# Binding a DUF1830 domain: strands, loops and side chains

A phenylalanine sits beside a proline in a loop of the target, a DUF1830 domain-containing protein from Anthocerotibacteraceae. This loop and the nearby strands form the site for an 83-residue minibinder. Every structure and outcome here is computed, and no binding has been measured.

Target sequence: MEQQGIDGPPPVPEDQQIHCAFANDTPNLQIIRIENIEGWYFERVVFPGQTLGFRATVEAVVQIYTCDHAGCLLDDHVRCLDLCVEGPFEGCTIRTLTNQIS

Starting binder: MIKIIIEPRGRNYVVTLESDDEDDRERINDLLKRALVFAALAEGGEGESIDGPVNEVEVKDEENARKLAESLKKKLGDVEIIQ

This is the structural model for those sequences.
């Protein structure tokens, strides 16, 4: 069994990986955790308003914990298949531009 | 109606999406954040986060700006492209 560190991509070839995005649209800090894939553990803090990109597998399930002053509670489960992103963007330069529009 | 605006910026081009409708602006923000995440991951990035609202994307040349605008039009519908 390969021992992977926290927050790395799943231990599979790249052609078996999917690209996922998780958006924390709440005013609370959230922690997402994937632990249903043997040999792989993924955990990240997602601050309010952030969208986090990560690699996963089609079988992976994200546990979503919502945190307040008293602690973190498991709020939901989401399949990574439902977080999968596809982009039409070839050659796109990644920028978070200063124009924040609401 | 969503407007997609293509403008040069320095050596690059910027594709900006605008609308007077708040639901459209939320759709734009979600779509562009997901697209930026995908681009970062496709280029080999790991765990990129995008913090703020997004309504524009910078690309390296005019041809890619036009391709991006057409792709966004297909995903958003009812869109006017302005150059």
């Amino acid at each position: 069994m390969e021992q992977q560190g926290i927050d790395g991509p799943p231990p599979v070839p790249e052609d078996q990986q999917i690209h996922c995005a998780f958006a924390n649209d709440t005013p609370n800090l959230q922690i997402i955790r994937i632990e249903n894939i043997e040999g792989w553990y993924f955990e990240r803090v997602v601050f309010p308003g952030q969208t986090l990109g990560f690699r996963a597998t089609v079988e992976a399930v994200v546990q979503i914990y919502t945190c307040d002053h008293a602690g973190c509670l498991l709020d939901d489960h989401v399949r990574c298949l439902d977080l999968c992103v596809e982009g039409p963007f070839e050659g796109c330069t990644i920028r978070t531009l200063t124009n924040q529009i609401s | 109606m969503i407007k997609i605006i293509i403008e040069p910026r320095g050596r690059n081009y910027v594709v900006t999406l605008e609308s007077d409708d708040e639901d459209d602006r939320e759709r734009i923000n979600d779509l562009l954040k997901r697209a930026l995440v995908f681009a970062a991951l496709a280029e080999g990035g790991e765990g990129e986060s995008i913090d703020g609202p997004v309504n524009e994307v910078e690309v390296k040349d005019e041809e890619n700006a036009r391709k991006l605008a057409e792709s966004l039009k297909k995903k958003l519908g009812d869109v006017e492209i302005i150059q």

Mutations always belong to the binder. Each design is made from the running best, initially the starting binder, and compared with it.

## The first helix and third strand

Design 1 makes R25L and N29S in the first helix, where neither residue steadily touches the target. Does this improve predicted binding?

Prediction: No; it is neither better nor worse. The new residues also lack steady contacts, probably explaining the indifference. Neither is kept.

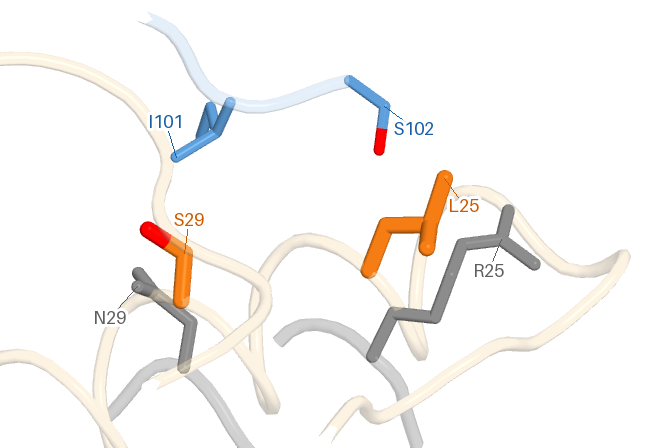
R25L and N29S with target I101 and S102; in close-ups, old side chains are gray, new ones orange and target residues blue. Throughout, dashed lines are the polar contacts of just the one model drawn; only those that persist from model to model count as bonds in the text.

Design 2 makes V37I and F38H in the same helix. V37 rests on target G53, and F38 on target H19, V85, E86 and G87. Would you expect a stronger or weaker binder?

Prediction: Stronger. I37 additionally reaches target A21 and T51, while H38 keeps the loop contacts but leaves H19. Isoleucine may fill the space better, though neither mutation can be credited alone. Both are carried forward.

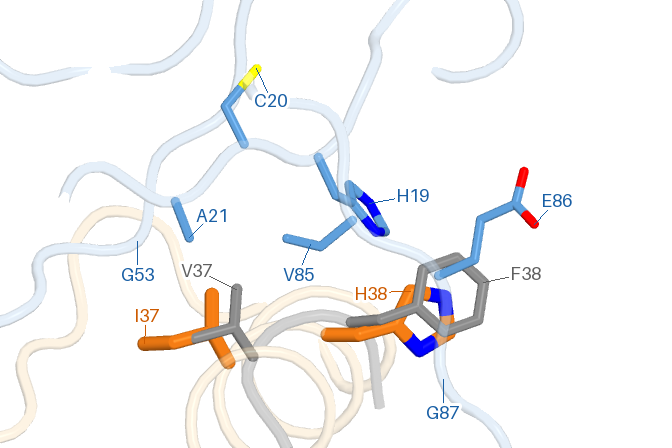
V37I and F38H with target H19, A21, G53 and V85 to G87.

Design 3 combines E48W and L72F. In the third strand, E48 pairs its backbone with target G53; in the second helix, L72 touches target F89. Does the pair strengthen or weaken the modelled complex?

Prediction: Weakens it. No reliable binding arrangement emerges. Either larger ring could crowd its surroundings, and both are dropped.

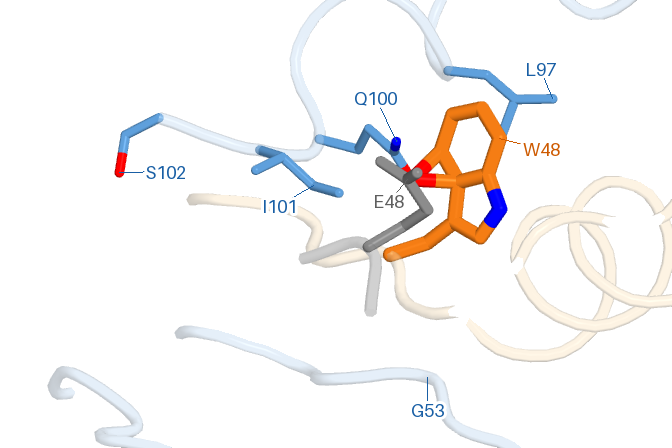
E48W with target G53, L97 and Q100 to S102.

Design 4 makes E46D, shortening a loop residue that lies against target P9. Is this expected to help, hurt or be neutral?

Prediction: Neutral. D46 only grazes target D7, G8, P9 and R55, suggesting that side-chain length matters little here. E46 stays.

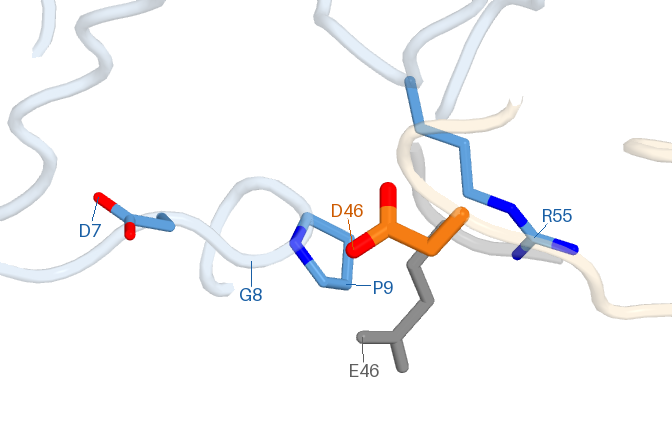
E46D with target D7, G8, P9 and R55.

Design 5 makes E48V, at the residue backbone-bonded to target G53. Is it a predicted improvement or regression?

Prediction: An improvement. V48 preserves that hydrogen bond and adds packing against target G53 and I101. Compact, nonpolar and well suited to strands, valine plausibly fits where glutamate offers little and tryptophan may be too large. It joins the running best.

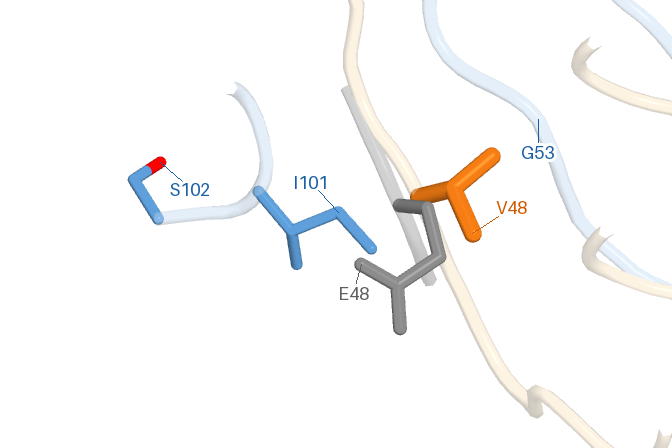
E48V with target G53, I101 and S102.

Design 6 makes L36I in the first helix, where leucine touches target F89. Could this cost some of the predicted grip?

Prediction: No, the grip stays as before. I36 meets target T96 instead, and small gains and losses elsewhere appear to balance. L36 remains.

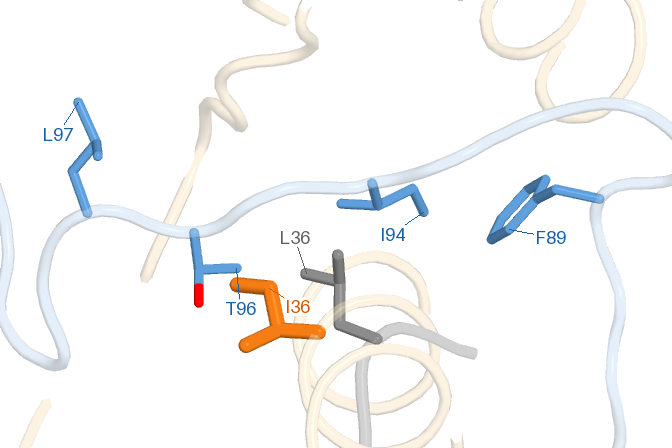
L36I with target F89, I94, T96 and L97.

Design 7 makes I50T in the third strand, where the backbone pairs with target T51. Does this improve modelled binding?

Prediction: No, a large regression. The backbone bond survives, and binder S71 loses target P88, which hardly explains so large a drop. Isoleucine may support the binder's own packing in a way polar threonine cannot. I50 stays.

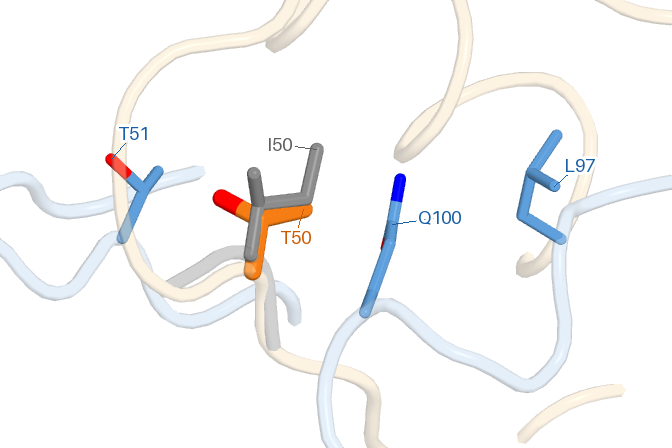
I50T with target T51, L97 and Q100.

## The two helices

Design 8 makes N64Y in the second helix, against target C92. Would you expect stronger or weaker binding?

Prediction: Neither; it is comparable. Tyrosine touches the same cysteine, so its ring apparently adds little. It is not kept.

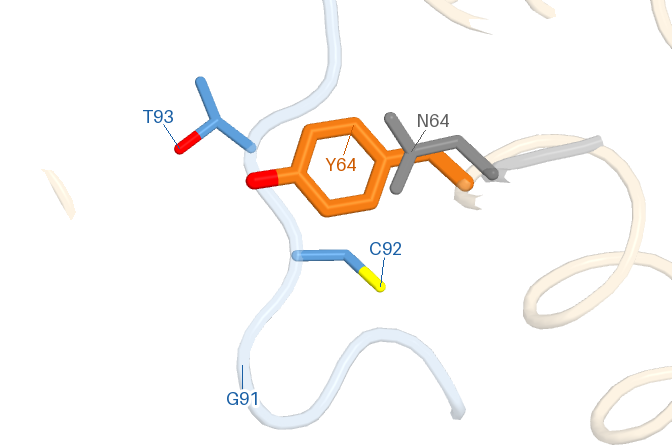
N64Y with target G91, C92 and T93.

Design 9 makes I37Y, replacing the first-helix side chain that covers target A21, T51 and G53. Does it strengthen or weaken the predicted complex?

Prediction: Weakens it greatly, leaving no dependable placement on the target. A space that accepts valine and isoleucine is probably too tight for tyrosine. I37 stays.

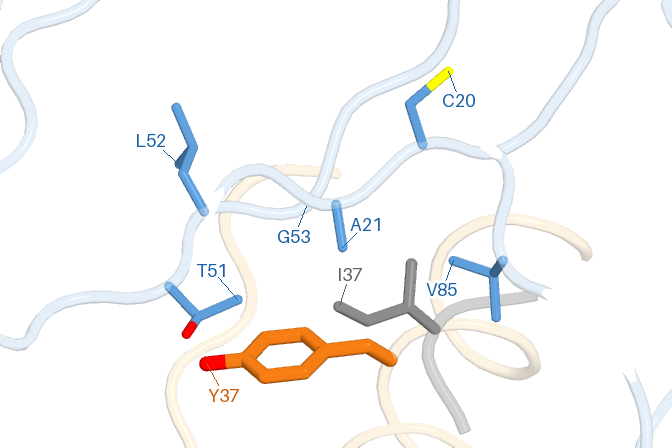
I37Y with target A21, T51, G53 and their neighbours.

Design 10 makes L41M in the first helix. L41 lies against target H19, G53 and F54, and its backbone hydrogen-bonds to target R55. Is this expected to help, hurt or be neutral?

Prediction: Hurts. Methionine keeps these contacts and also packs against R55, but binder R34 loses its bond to target C84, and binder H38 and V48 lose some packing. Leucine's compact, branched shape may seat the helix better. It stays.

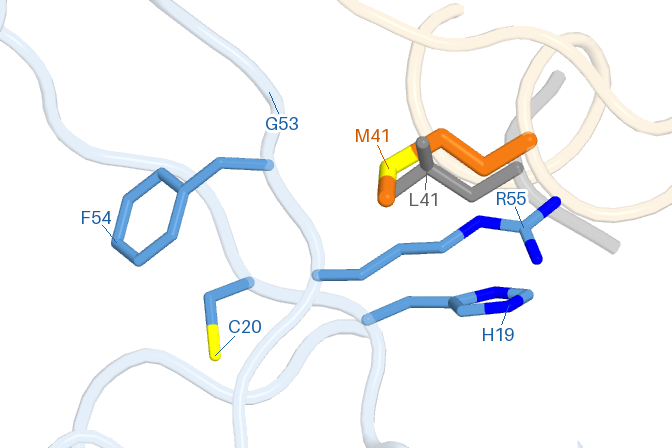
L41M with target H19, G53, F54 and R55.

Design 11 combines L32K and L68F. L32, in the first helix, has no steady target contact; L68, in the second, touches target F89. Is this a predicted improvement or regression?

Prediction: A large regression. F68 touches target P88, F89 and I94, while K32 remains out of contact, and binder I37, L41 and V57 lose packing. The ring may displace its neighbours, or lysine may unsettle the fold. Both are dropped.

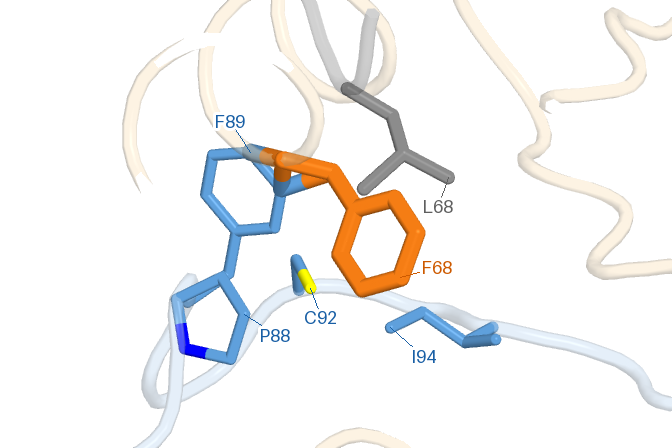
L68F with target P88, F89, C92 and I94.

Design 12 combines N12L and L41Y. N12, in the second strand, touches target R95; L41 covers target H19, G53 and F54. Could the pair loosen the modelled grip?

Prediction: Yes, the grip loosens. L12 still meets R95. Y41 adds hydrogen bonds to the backbone of target G53 and F54, but the backbone bond to R55 disappears and binder I37, H38 and V48 lose packing. Tyrosine's bulk is a plausible cause, though not isolated. Neither is kept.

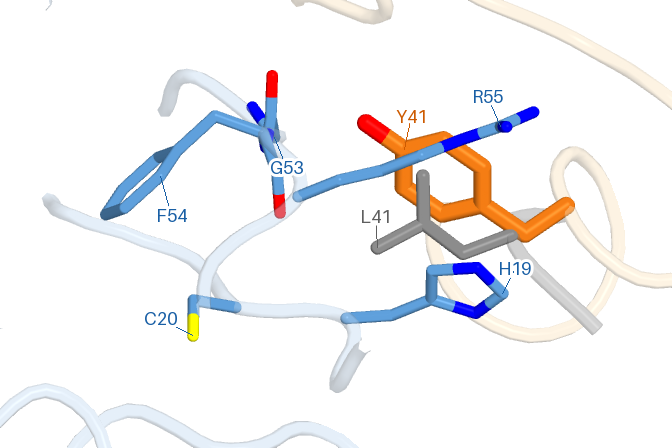
L41Y with target H19, G53, F54 and R55.

Design 13 combines L32F, at a position without steady target contact, and L41E, on the patch around target F54. Does this improve predicted binding?

Prediction: No, a large regression, with no trustworthy docked structure. Burying a charge where leucine sat would be costly, although F32 could also contribute. Both are discarded.

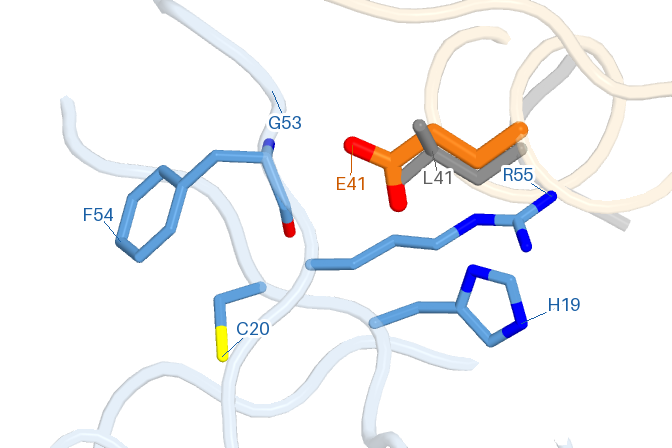
L41E with target H19, G53, F54 and R55.

Design 14 makes A39S in the first helix, where alanine touches target F89. Would you expect a stronger or weaker binder?

Prediction: Much stronger. S39 hydrogen-bonds to the backbone of target I94. Binder L36 gains target I94 and R95, and binder V14 gains target L97, though some packing elsewhere is lost. The small hydroxyl probably pins this loop without crowding it. S39 is carried forward.

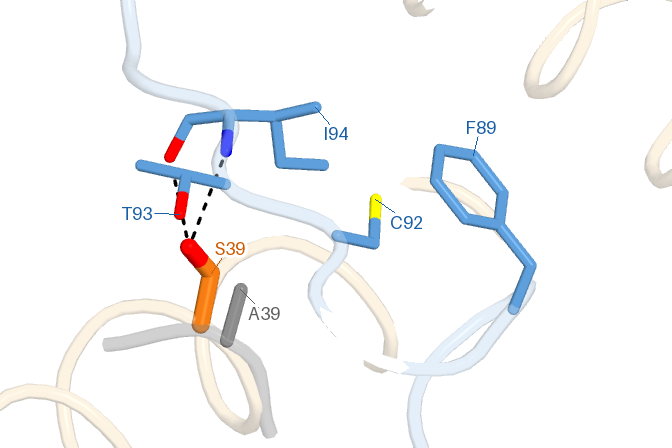
A39S with target F89, C92, T93 and I94.

Design 15 combines L41Y and E46P. L41 now touches target H19 and F54, with its backbone bonded to R55; E46 rests on target P9. Does the pair strengthen or weaken the modelled complex?

Prediction: Weakens it sharply. Y41 again bonds to the target backbone while binder I37 and V48 lose packing, and P46 merely brushes target R55. Tyrosine's bulk and proline's rigidity may both contribute. Neither is kept.

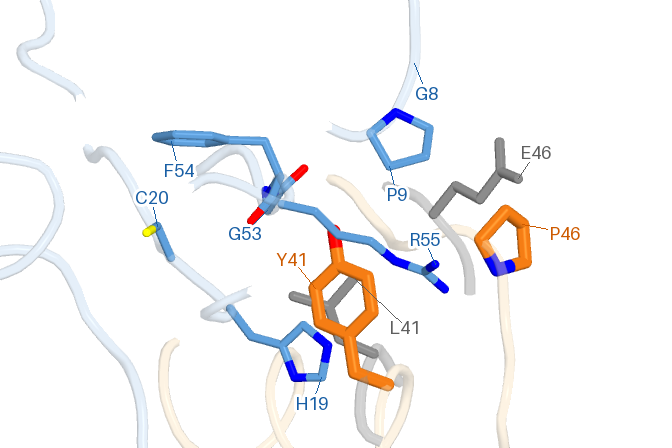
L41Y and E46P with target P9, H19, G53, F54 and R55.

Design 16 combines L41S and K75H. L41 sits on target H19 and F54, while K75, in the second helix, only skims target G87 and P88. Is this expected to help, hurt or be neutral?

Prediction: Hurts badly; no convincing complex forms. Serine probably leaves leucine's space unfilled, though a role for H75 cannot be excluded. Both are dropped.

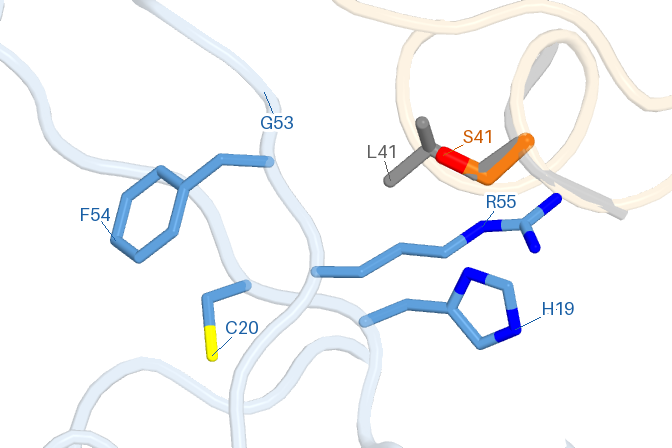
L41S with target H19, G53, F54 and R55.

## The third strand and its preceding loop

Design 17 makes S49A, removing a strand hydroxyl where the binder hydrogen-bonds to target Q50. Is it a predicted improvement or regression?

Prediction: Neither; it performs on par. Alanine packs against Q50 instead, suggesting that the bond is dispensable. S49 stays.

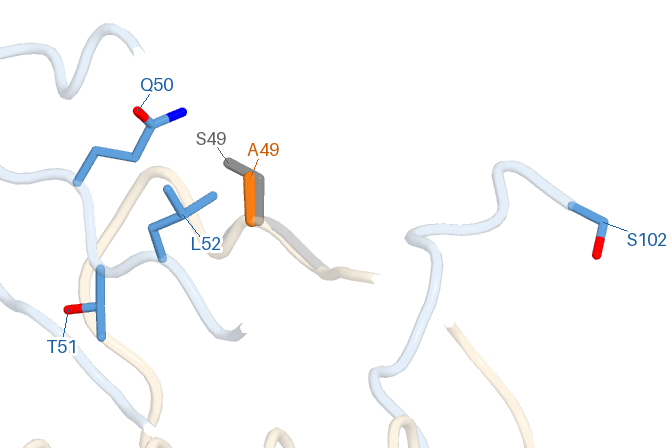
S49A with target Q50, T51, L52 and S102.

Design 18 combines G45A and G47E. The backbone of loop residue G45 bonds to target R55, while G47, in the strand, scarcely reaches target G53. Could the pair cost some predicted grip?

Prediction: No, the grip tightens. A45 keeps the backbone bond, while E47 packs against target R44 and F54 and forms a salt bridge with R44. Charge pairing and reduced flexibility may both help; their shares are unknown. Both are kept.

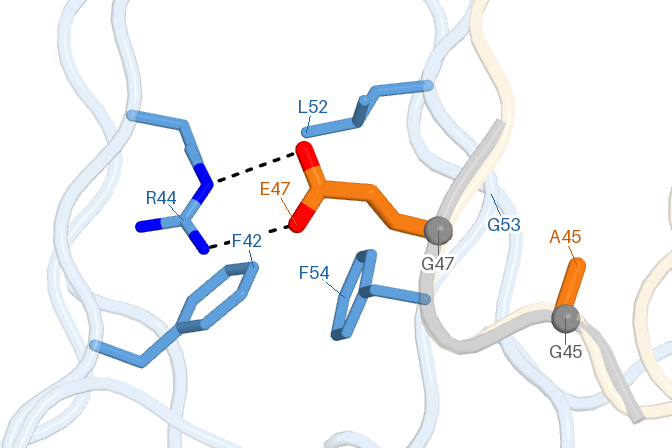
G45A and G47E with target F42, R44, G53 and F54.

## The whole interface

Design 18 is the overall best, carrying V37I, F38H, A39S, G45A, G47E and E48V. It is predicted to bind far better than the start, with a confidently modelled interface.

Final binder: MIKIIIEPRGRNYVVTLESDDEDDRERINDLLKRALIHSALAEGAEEVSIDGPVNEVEVKDEENARKLAESLKKKLGDVEIIQ

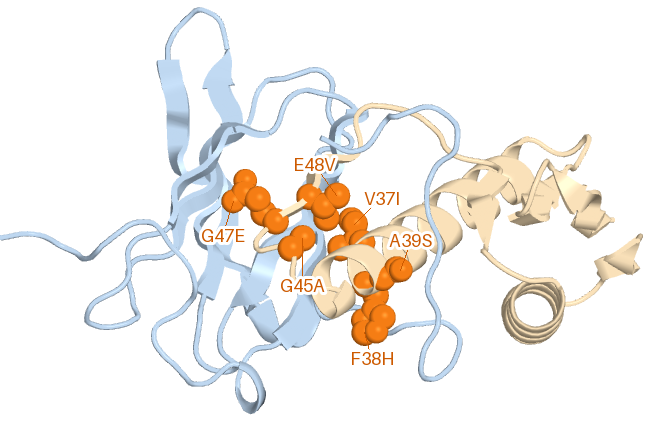
The final complex, with the target pale blue, the binder pale orange and side chains that differ from the start as orange spheres.

Against the target's strands, the predictions favor medium-sized, branched, nonpolar side chains: binder I37 over target A21, T51 and G53, and binder L41 over target H19, G53 and F54. Binder V48 and I50 pair their backbones with target G53 and T51, and are also best kept branched and nonpolar.

Along the target's loops, the clearest predicted gain comes from a small hydrogen-bond donor, binder S39, reaching the backbone of target I94. Binder H38 covers target V85 to G87, and the second helix meets target P88 and F89. An acidic binder residue at 47 complements target R44, although it, A45, I37 and H38 are each introduced only as half of a pair.

The predictions disfavor tyrosine at binder position 37, threonine at 50 and every tested replacement of L41. Large rings at 48, 68 and 72 also deserve caution, though they appear only in paired mutations. Added contacts alone are a poor guide: the favored side chains fit their space and leave the main strand pairing intact.